# Reading a nanobody's interface with LpqH

The starting design is a 126-residue nanobody modelled against the mycobacterial lipoprotein LpqH, where it sits mainly on a face of beta strands.

Target sequence: MKSTTTSTDASATHSDSLTLAGTAFPLHDVQCRDMGGAVIVTAKTQSGEGVTVDAAGGKLETLDFSAGGIAYFWEPTSTGGAPPPTLTRDGDNYTVTGKIKQLHDYTKLSDFTFRATCPR

Starting nanobody: QVQLQESGGGLVQAGGSLRLSCAASERLSDRYAMGWFRQGPGKEREFAAAIMWRAGRTYYADSVKGRFTISRDNDKNTVYLQMNSLKPDDTAVYYCAANEGRHNFFFNYDDPDIYWGQGTQVTVSS

In silico complex, binder last:
């Protein structure tokens, strides 16, 4: 009989995910860098698509998500009519929620939740 | 494959100015980030300046803020670094970098998906 490797799902310690329009994309390779006063959080989906959150001084500057073969983008001057997303930071944990437009179809807004923990 | 070619380096006296150019071999998508890194003698490569192609948002290392300006020309697939008030400590090989496509890794410059130019030497004499 094989030993069961049942353990608490490692992703349960995770919180690293992007949910778009009800579809969850687990994230990996989370990196956080300070570049001239901006904190840039990057991560990848399992297919290798890039996800970026750019915040400076506690304020969102850009969101750039590629997931499921679809590109989404937000910045203060390109919103698709959506209200500004909400950034919450608790230590190394970043949470961003809101609505984001598709890059190539400004009429489509999708609900999203981004969660990532910056590695120590 | 995107190839990057820097130009505009040279020898300049302290207090002088230079403008570097970096031309991409093909049209870049709006999702690219491009920038300049530099490596002084005996030092590690360090970030100098960056621009997000679509948003136009710029970033500068503290050591160059107020003296260097990054800009772009979409029609020429070219990014520029205007360097003013140059100091001997600015002496370095300056490398152009680009992060292709939806992998916006410019700010993670150790990522293998970043394209690098061959570098151009800037030497600032006392």
């Amino acid at each position: 009989m094989k030993s069961t490797t049942t353990s608490t799902d490692a992703s349960a310690t995770h919180s690293d995910s992007l949910t778009l329009a009800g579809t969850a994309f687990p994230l990996h390779d989370v990196q956080c860098r300070d570049m001239g006063g901006a904190v840039i959080v990057t991560a990848k989906t399992q297919s290798g698509e890039g996800v970026t959150v750019d915040a400076a001084g506690g304020k969102l500057e850009t969101l750039d998500f590629s997931a499921g073969g679809i590109a989404y983008f937000w910045e203060p001057t390109s919103t698709g009519g959506a209200p500004p997303p909400t950034l919450t930071r608790d230590g190394d944990n970043y949470t961003v929620t809101g609505k984001i437009k598709q890059l190539h179809d400004y009429t489509k807004l999708s609900d999203f939740t981004f969660r990532a923990t910056c590695p120590r | 494959q995107v190839q990057l070619q820097e130009s505009g380096g040279g020898l300049v006296q302290a207090g002088g100015s230079l403008r570097l150019s970096c031309a991409a071999s093909e049209r870049l998508s709006d999702r690219y980030a491009m920038g300049w890194f530099r490596q002084g003698p005996g030092k590690e490569r360090e970030f100098a300046a960056a621009i997000m192609w679509r948003a136009g948002r710029t970033y500068y290392a503290d050591s160059v803020k107020g003296r260097f300006t990054i800009s772009r020309d979409n029609d020429k697939n070219t990014v520029y670094l205007q360097m003013n008030s140059l100091k001997p400590d600015d002496t370095a090989v300056y490398y152009c970098a680009a992060n292709e496509g939806r992998h916006n890794f410019f700010f993670n410059y150790d990522d293998p998906d970043i394209y690098w130019g061959q570098g151009t030497q800037v030497t600032v004499s006392s």

Numbering runs sequentially along each chain, without an antibody scheme. Every structure and outcome here comes from prediction, and none from experiment.

The nanobody's R31 (CDR1) and R54 (CDR2) form salt bridges with target D64. In CDR2, R57 pairs with target D54 and E61, while Y59 lies against target A38, I40 and D54. Framework F47 and CDR3's F106 and F107 gather around target M35. Each design is compared with the baseline, the best so far, and swaps always name nanobody residues.

## M52->S and R54->V

What happens when two CDR2 side chains shrink? Predicted binding is reduced, and the start remains the baseline. M52 only grazes the target, but R54 pairs with target D64 and rests on F73 and L103. Valine lacks that charge and reach, a likely cost, though the variant cannot be placed reliably.

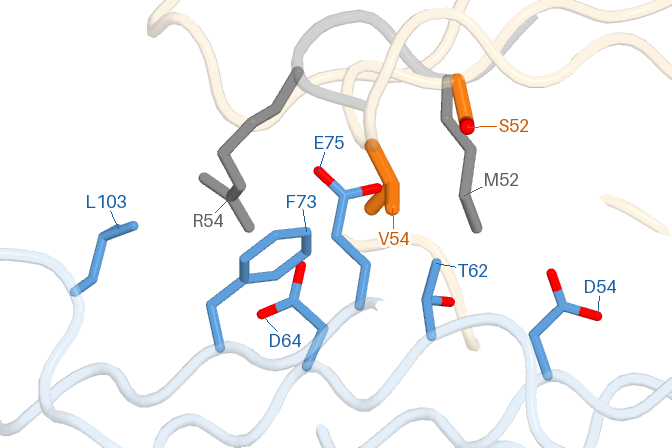
R54->V and M52->S near target D54, T62, D64 and F73, with old side chains gray, new ones orange and target residues blue. Throughout, dashed lines are the polar contacts of just the one model drawn; the discussion ignores those that don't recur across predictions.

## M52->R, A55->G, R102->V and N108->D

How does redistributing charge across CDR2 and CDR3 fare? Predicted binding is greatly improved, making this the baseline. R52 gains a hydrogen bond to target T62. Where R102 skims the surface, V102 packs against target D64 and hydrogen-bonds through its backbone to T52. G55 makes little contact, and D108 gives up a bond to target R33. Closer CDR3 seating may help, but no swap is tested alone.

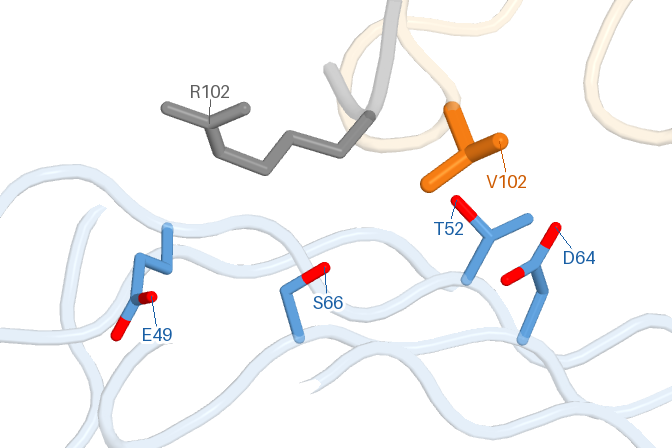
R102->V beside target E49, T52, D64 and S66.

## R54->L, V102->I, F105->L and F107->Y

What do one lost charge and three conservative CDR3 swaps do? This is expected to be a much weaker binder, with no dependable pose, so the baseline stands. R54 lies on target F73, V102 on D64, and both phenylalanines on I40. Any of these fits could be disturbed.

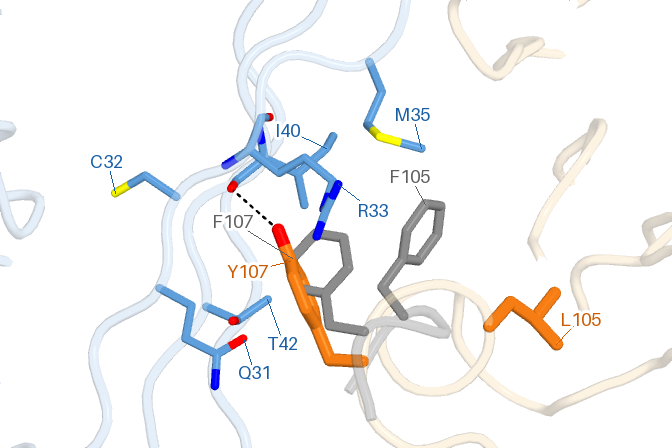
F107->Y and F105->L among target Q31, R33, M35, I40 and T42.

## R57->N and Y59->V

Can CDR2 use shorter residues here? The pair is predicted to be strongly deleterious and is dropped. Both original residues bond to target D54, and Y59 also covers M35, A38 and I40. The new pose is uncertain, but asparagine cannot form a salt bridge, and valine lacks the ring and hydroxyl.

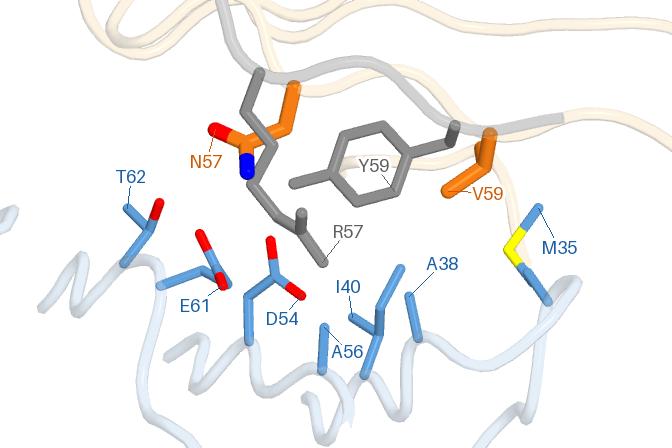
R57->N and Y59->V near target A38, I40, D54 and E61.

## D30->E and R31->L

What follows from changing these CDR1 neighbors? Predicted binding is improved, and both swaps join the baseline. Position 30 has no lasting contact either way, and L31 abandons arginine's bonds to target D64, F65 and S66. However, the nanobody's Y32 now packs against and hydrogen-bonds to target D64, which may compensate.

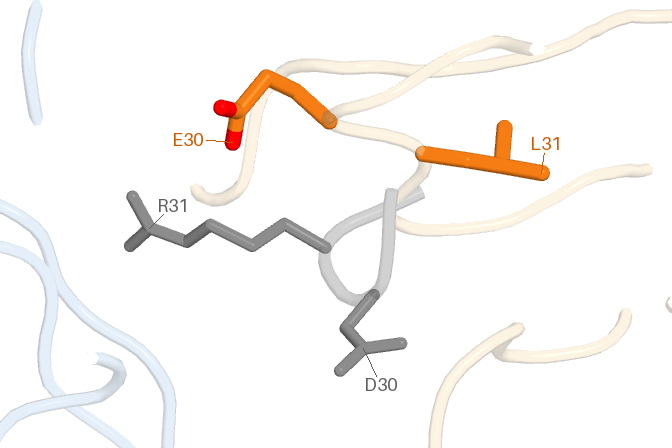
R31->L and D30->E, with no target residue close enough to draw.

## W53->L and F107->L

How do leucines compare with two aromatics? This design is expected to be a stronger binder and becomes the baseline. Position 53 in CDR2 stays off the target. L107 in CDR3 keeps most of phenylalanine's packing, trades target M35 for C32, and adds a backbone hydrogen bond to R33. The smaller hydrophobe may settle closer to the strand, although W53->L could also contribute.

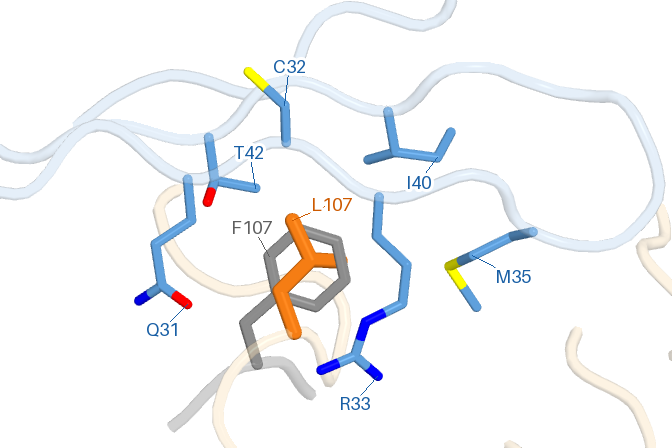
F107->L against target Q31, C32, R33, I40 and T42.

## Y32->L, R57->Y, F105->K and D108->Q

What comes of altering all three CDRs? Predicted binding is sharply reduced, the placement is unreliable, and the baseline holds. The swaps remove Y32's hydroxyl from target D64 and R57's charge from D54 and E61. They also put a charge where F105 meets nonpolar target M35 and I40. D108 has little contact to lose.

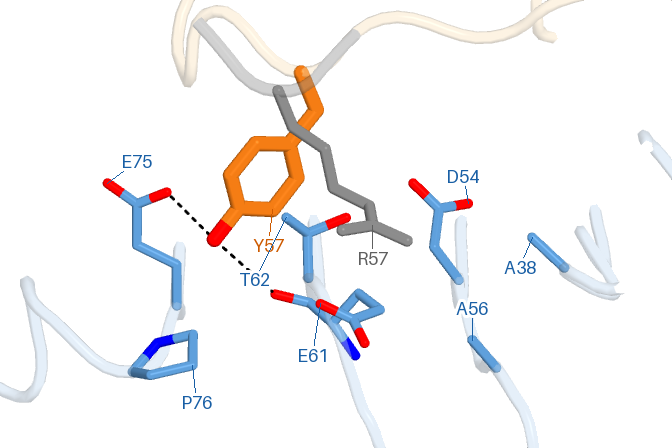
R57->Y near target D54, E61 and T62.

## Y59->R and L107->Q

Do more polar side chains suit these positions? They are predicted to be highly deleterious, and neither is kept. Both original residues pack on target I40. Arginine might pair with target D54, but no clear pose emerges, suggesting that nonpolar cover matters here.

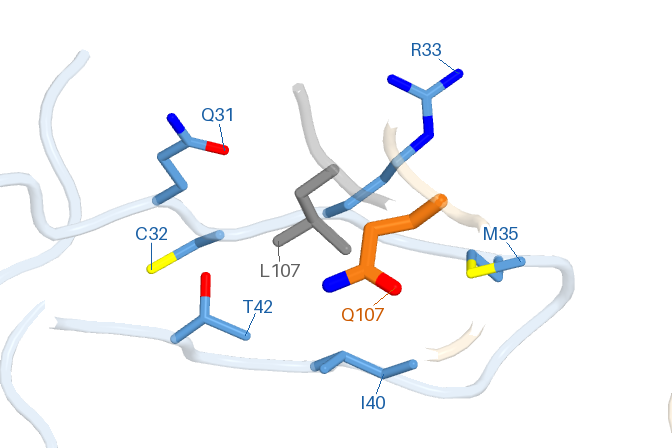
L107->Q near target Q31, R33, I40 and T42.

## E30->D, G55->S, N99->L and E100->R

What about swaps at the margins? Predicted binding is reduced, leaving the baseline in place. Only position 55 brushes the target, at E75, before and after. Yet R52 and R57 lose salt bridges to target E75 and E61, so the effect may be indirect.

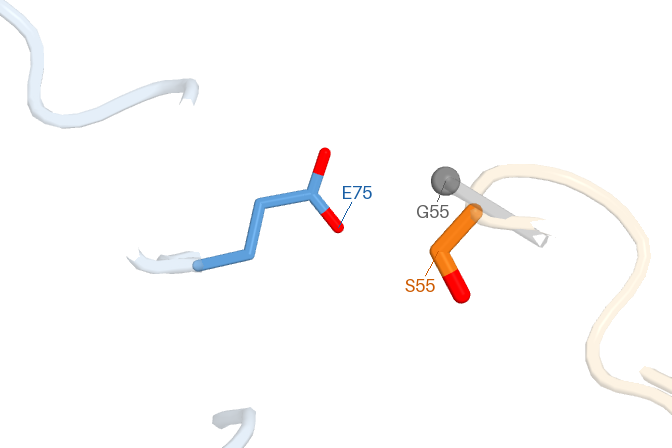
G55->S beside target E75.

## R54->H, R57->G, Y109->A and D111->E

How does the nanobody respond without these arginines? It is expected to be a far weaker binder and is set aside. No pose is trustworthy, but losing positive charge opposite target D64, D54 and E61 is a plausible cause. In CDR3, Y109 only skims target R33, while lengthening D111 could disturb its salt bridge with K44.

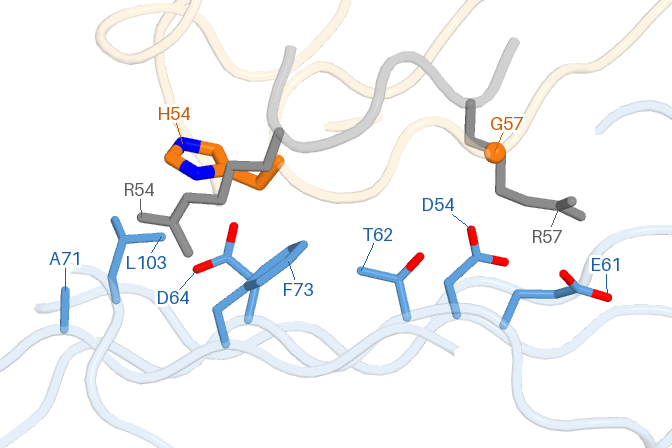
R54->H and R57->G near target D54, E61, D64 and F73.

## N99->T and V102->Y

Is there room for a ring at CDR3 position 102? Predicted binding is improved, and this becomes the baseline. Y102 retains the backbone bonds to target T52 and the packing on V51, D64, F65 and S66, exchanging G50 for A71. Position 99 makes no stable contact, so the broad ring is the likelier, though unproven, contributor.

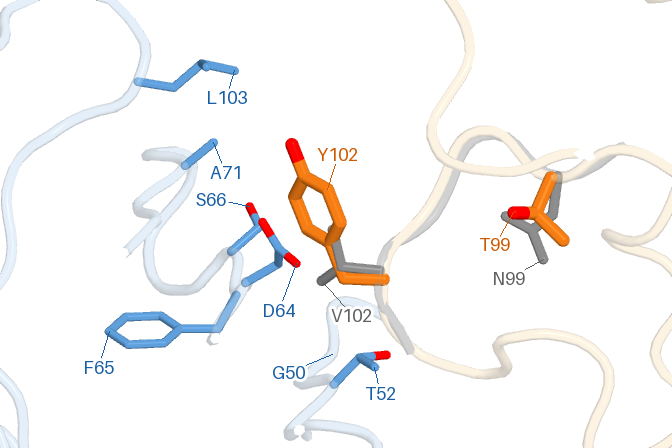
V102->Y and N99->T, with target T52, D64, F65, S66 and A71.

## Y59->R, N104->L, L107->P and D111->E

What results from a set that puts proline into CDR3? Predicted binding is greatly reduced, with no settled pose, and the baseline stays. Proline restricts the backbone where L107 bonds to target R33. Y59's packing on target I40 and D111's pairing with K44 are also at risk, whereas N104 hardly meets the target.

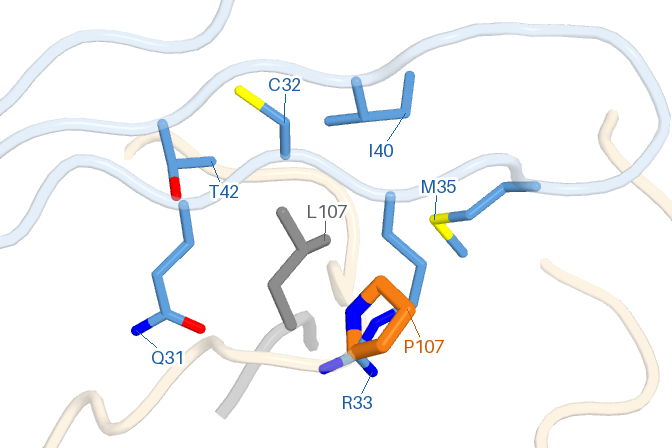
L107->P near target Q31, C32, R33 and I40.

## T99->L and L107->G

How does CDR3 fare with one side chain enlarged and another removed? The combination is predicted to be strongly deleterious and is discarded. Position 99 still stays clear of the target. G107 merely grazes target Q31 and R33, losing leucine's packing and backbone bond. Y102 also loses a backbone bond to target T52, suggesting that position 107 helps seat the loop.

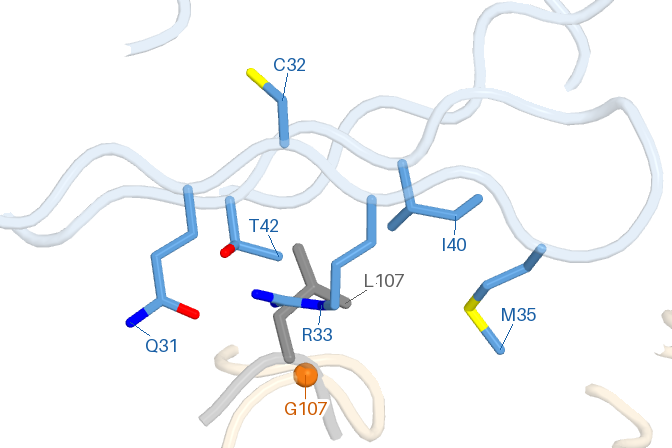
L107->G opposite target Q31, R33, I40 and T42.

## R57->L and H103->D

What does a shift toward negative charge bring? This is expected to be a much weaker binder, so the baseline remains. Leucine cannot reproduce R57's salt bridge to target D54. H103 in CDR3 rests on target K44, which aspartate could attract, but the pose is too uncertain to show this.

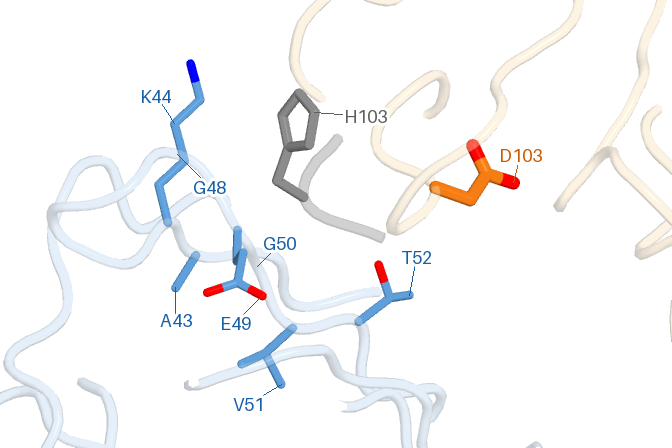
H103->D near target K44, E49 and G50.

## R54->F and G55->Y

Can aromatics serve in this part of CDR2? Predicted binding is steeply reduced, and neither swap is retained. F54 still lies on target F73, and Y55 adds packing and a hydrogen bond to D64. However, the salt bridges from R54 to target D64 and from R52 to E75 disappear. Extra bulk apparently cannot replace them.

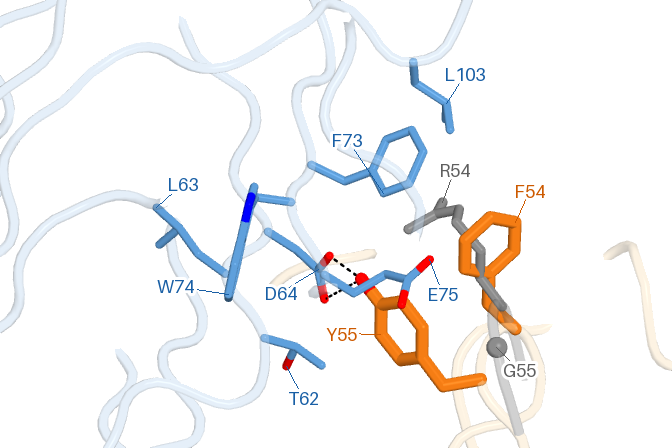
G55->Y and R54->F among target T62, D64, F73 and E75.

## What LpqH asks of a binder

The best design is the baseline that gains N99->T and V102->Y. It has a confidently modelled interface and is predicted to bind far better than the start.

Final nanobody: QVQLQESGGGLVQAGGSLRLSCAASERLSELYAMGWFRQGPGKEREFAAAIRLRGGRTYYADSVKGRFTISRDNDKNTVYLQMNSLKPDDTAVYYCAATEGYHNFFLDYDDPDIYWGQGTQVTVSS

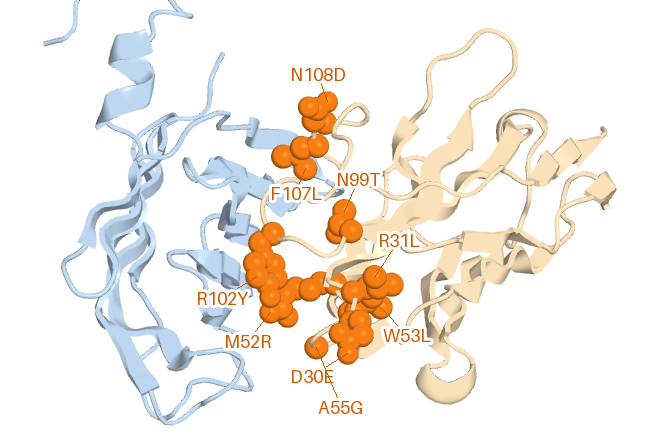
The final complex, with the target pale blue, the nanobody pale orange and side chains that differ from the start as orange spheres.

The predictions favor CDR2 arginines at 52, 54 and 57, facing the target's acidic D54, E61, D64 and E75. They favor tyrosines at 32 and 59, which combine packing with hydrogen bonds to target D64 and D54 respectively.

In CDR3, they favor hydrophobic F105 and L107 around target I40, and Y102 lying across the strands with its backbone bonded to target T52. Nanobody H103 and D111 meet target K44, while framework F47 and K65 contact target M35 and G36.

The models argue against replacing R54, R57 or Y59, and against polar residues, glycine or proline at 107. Every such design has weaker predicted binding, although each carries several swaps, so individual blame remains an inference.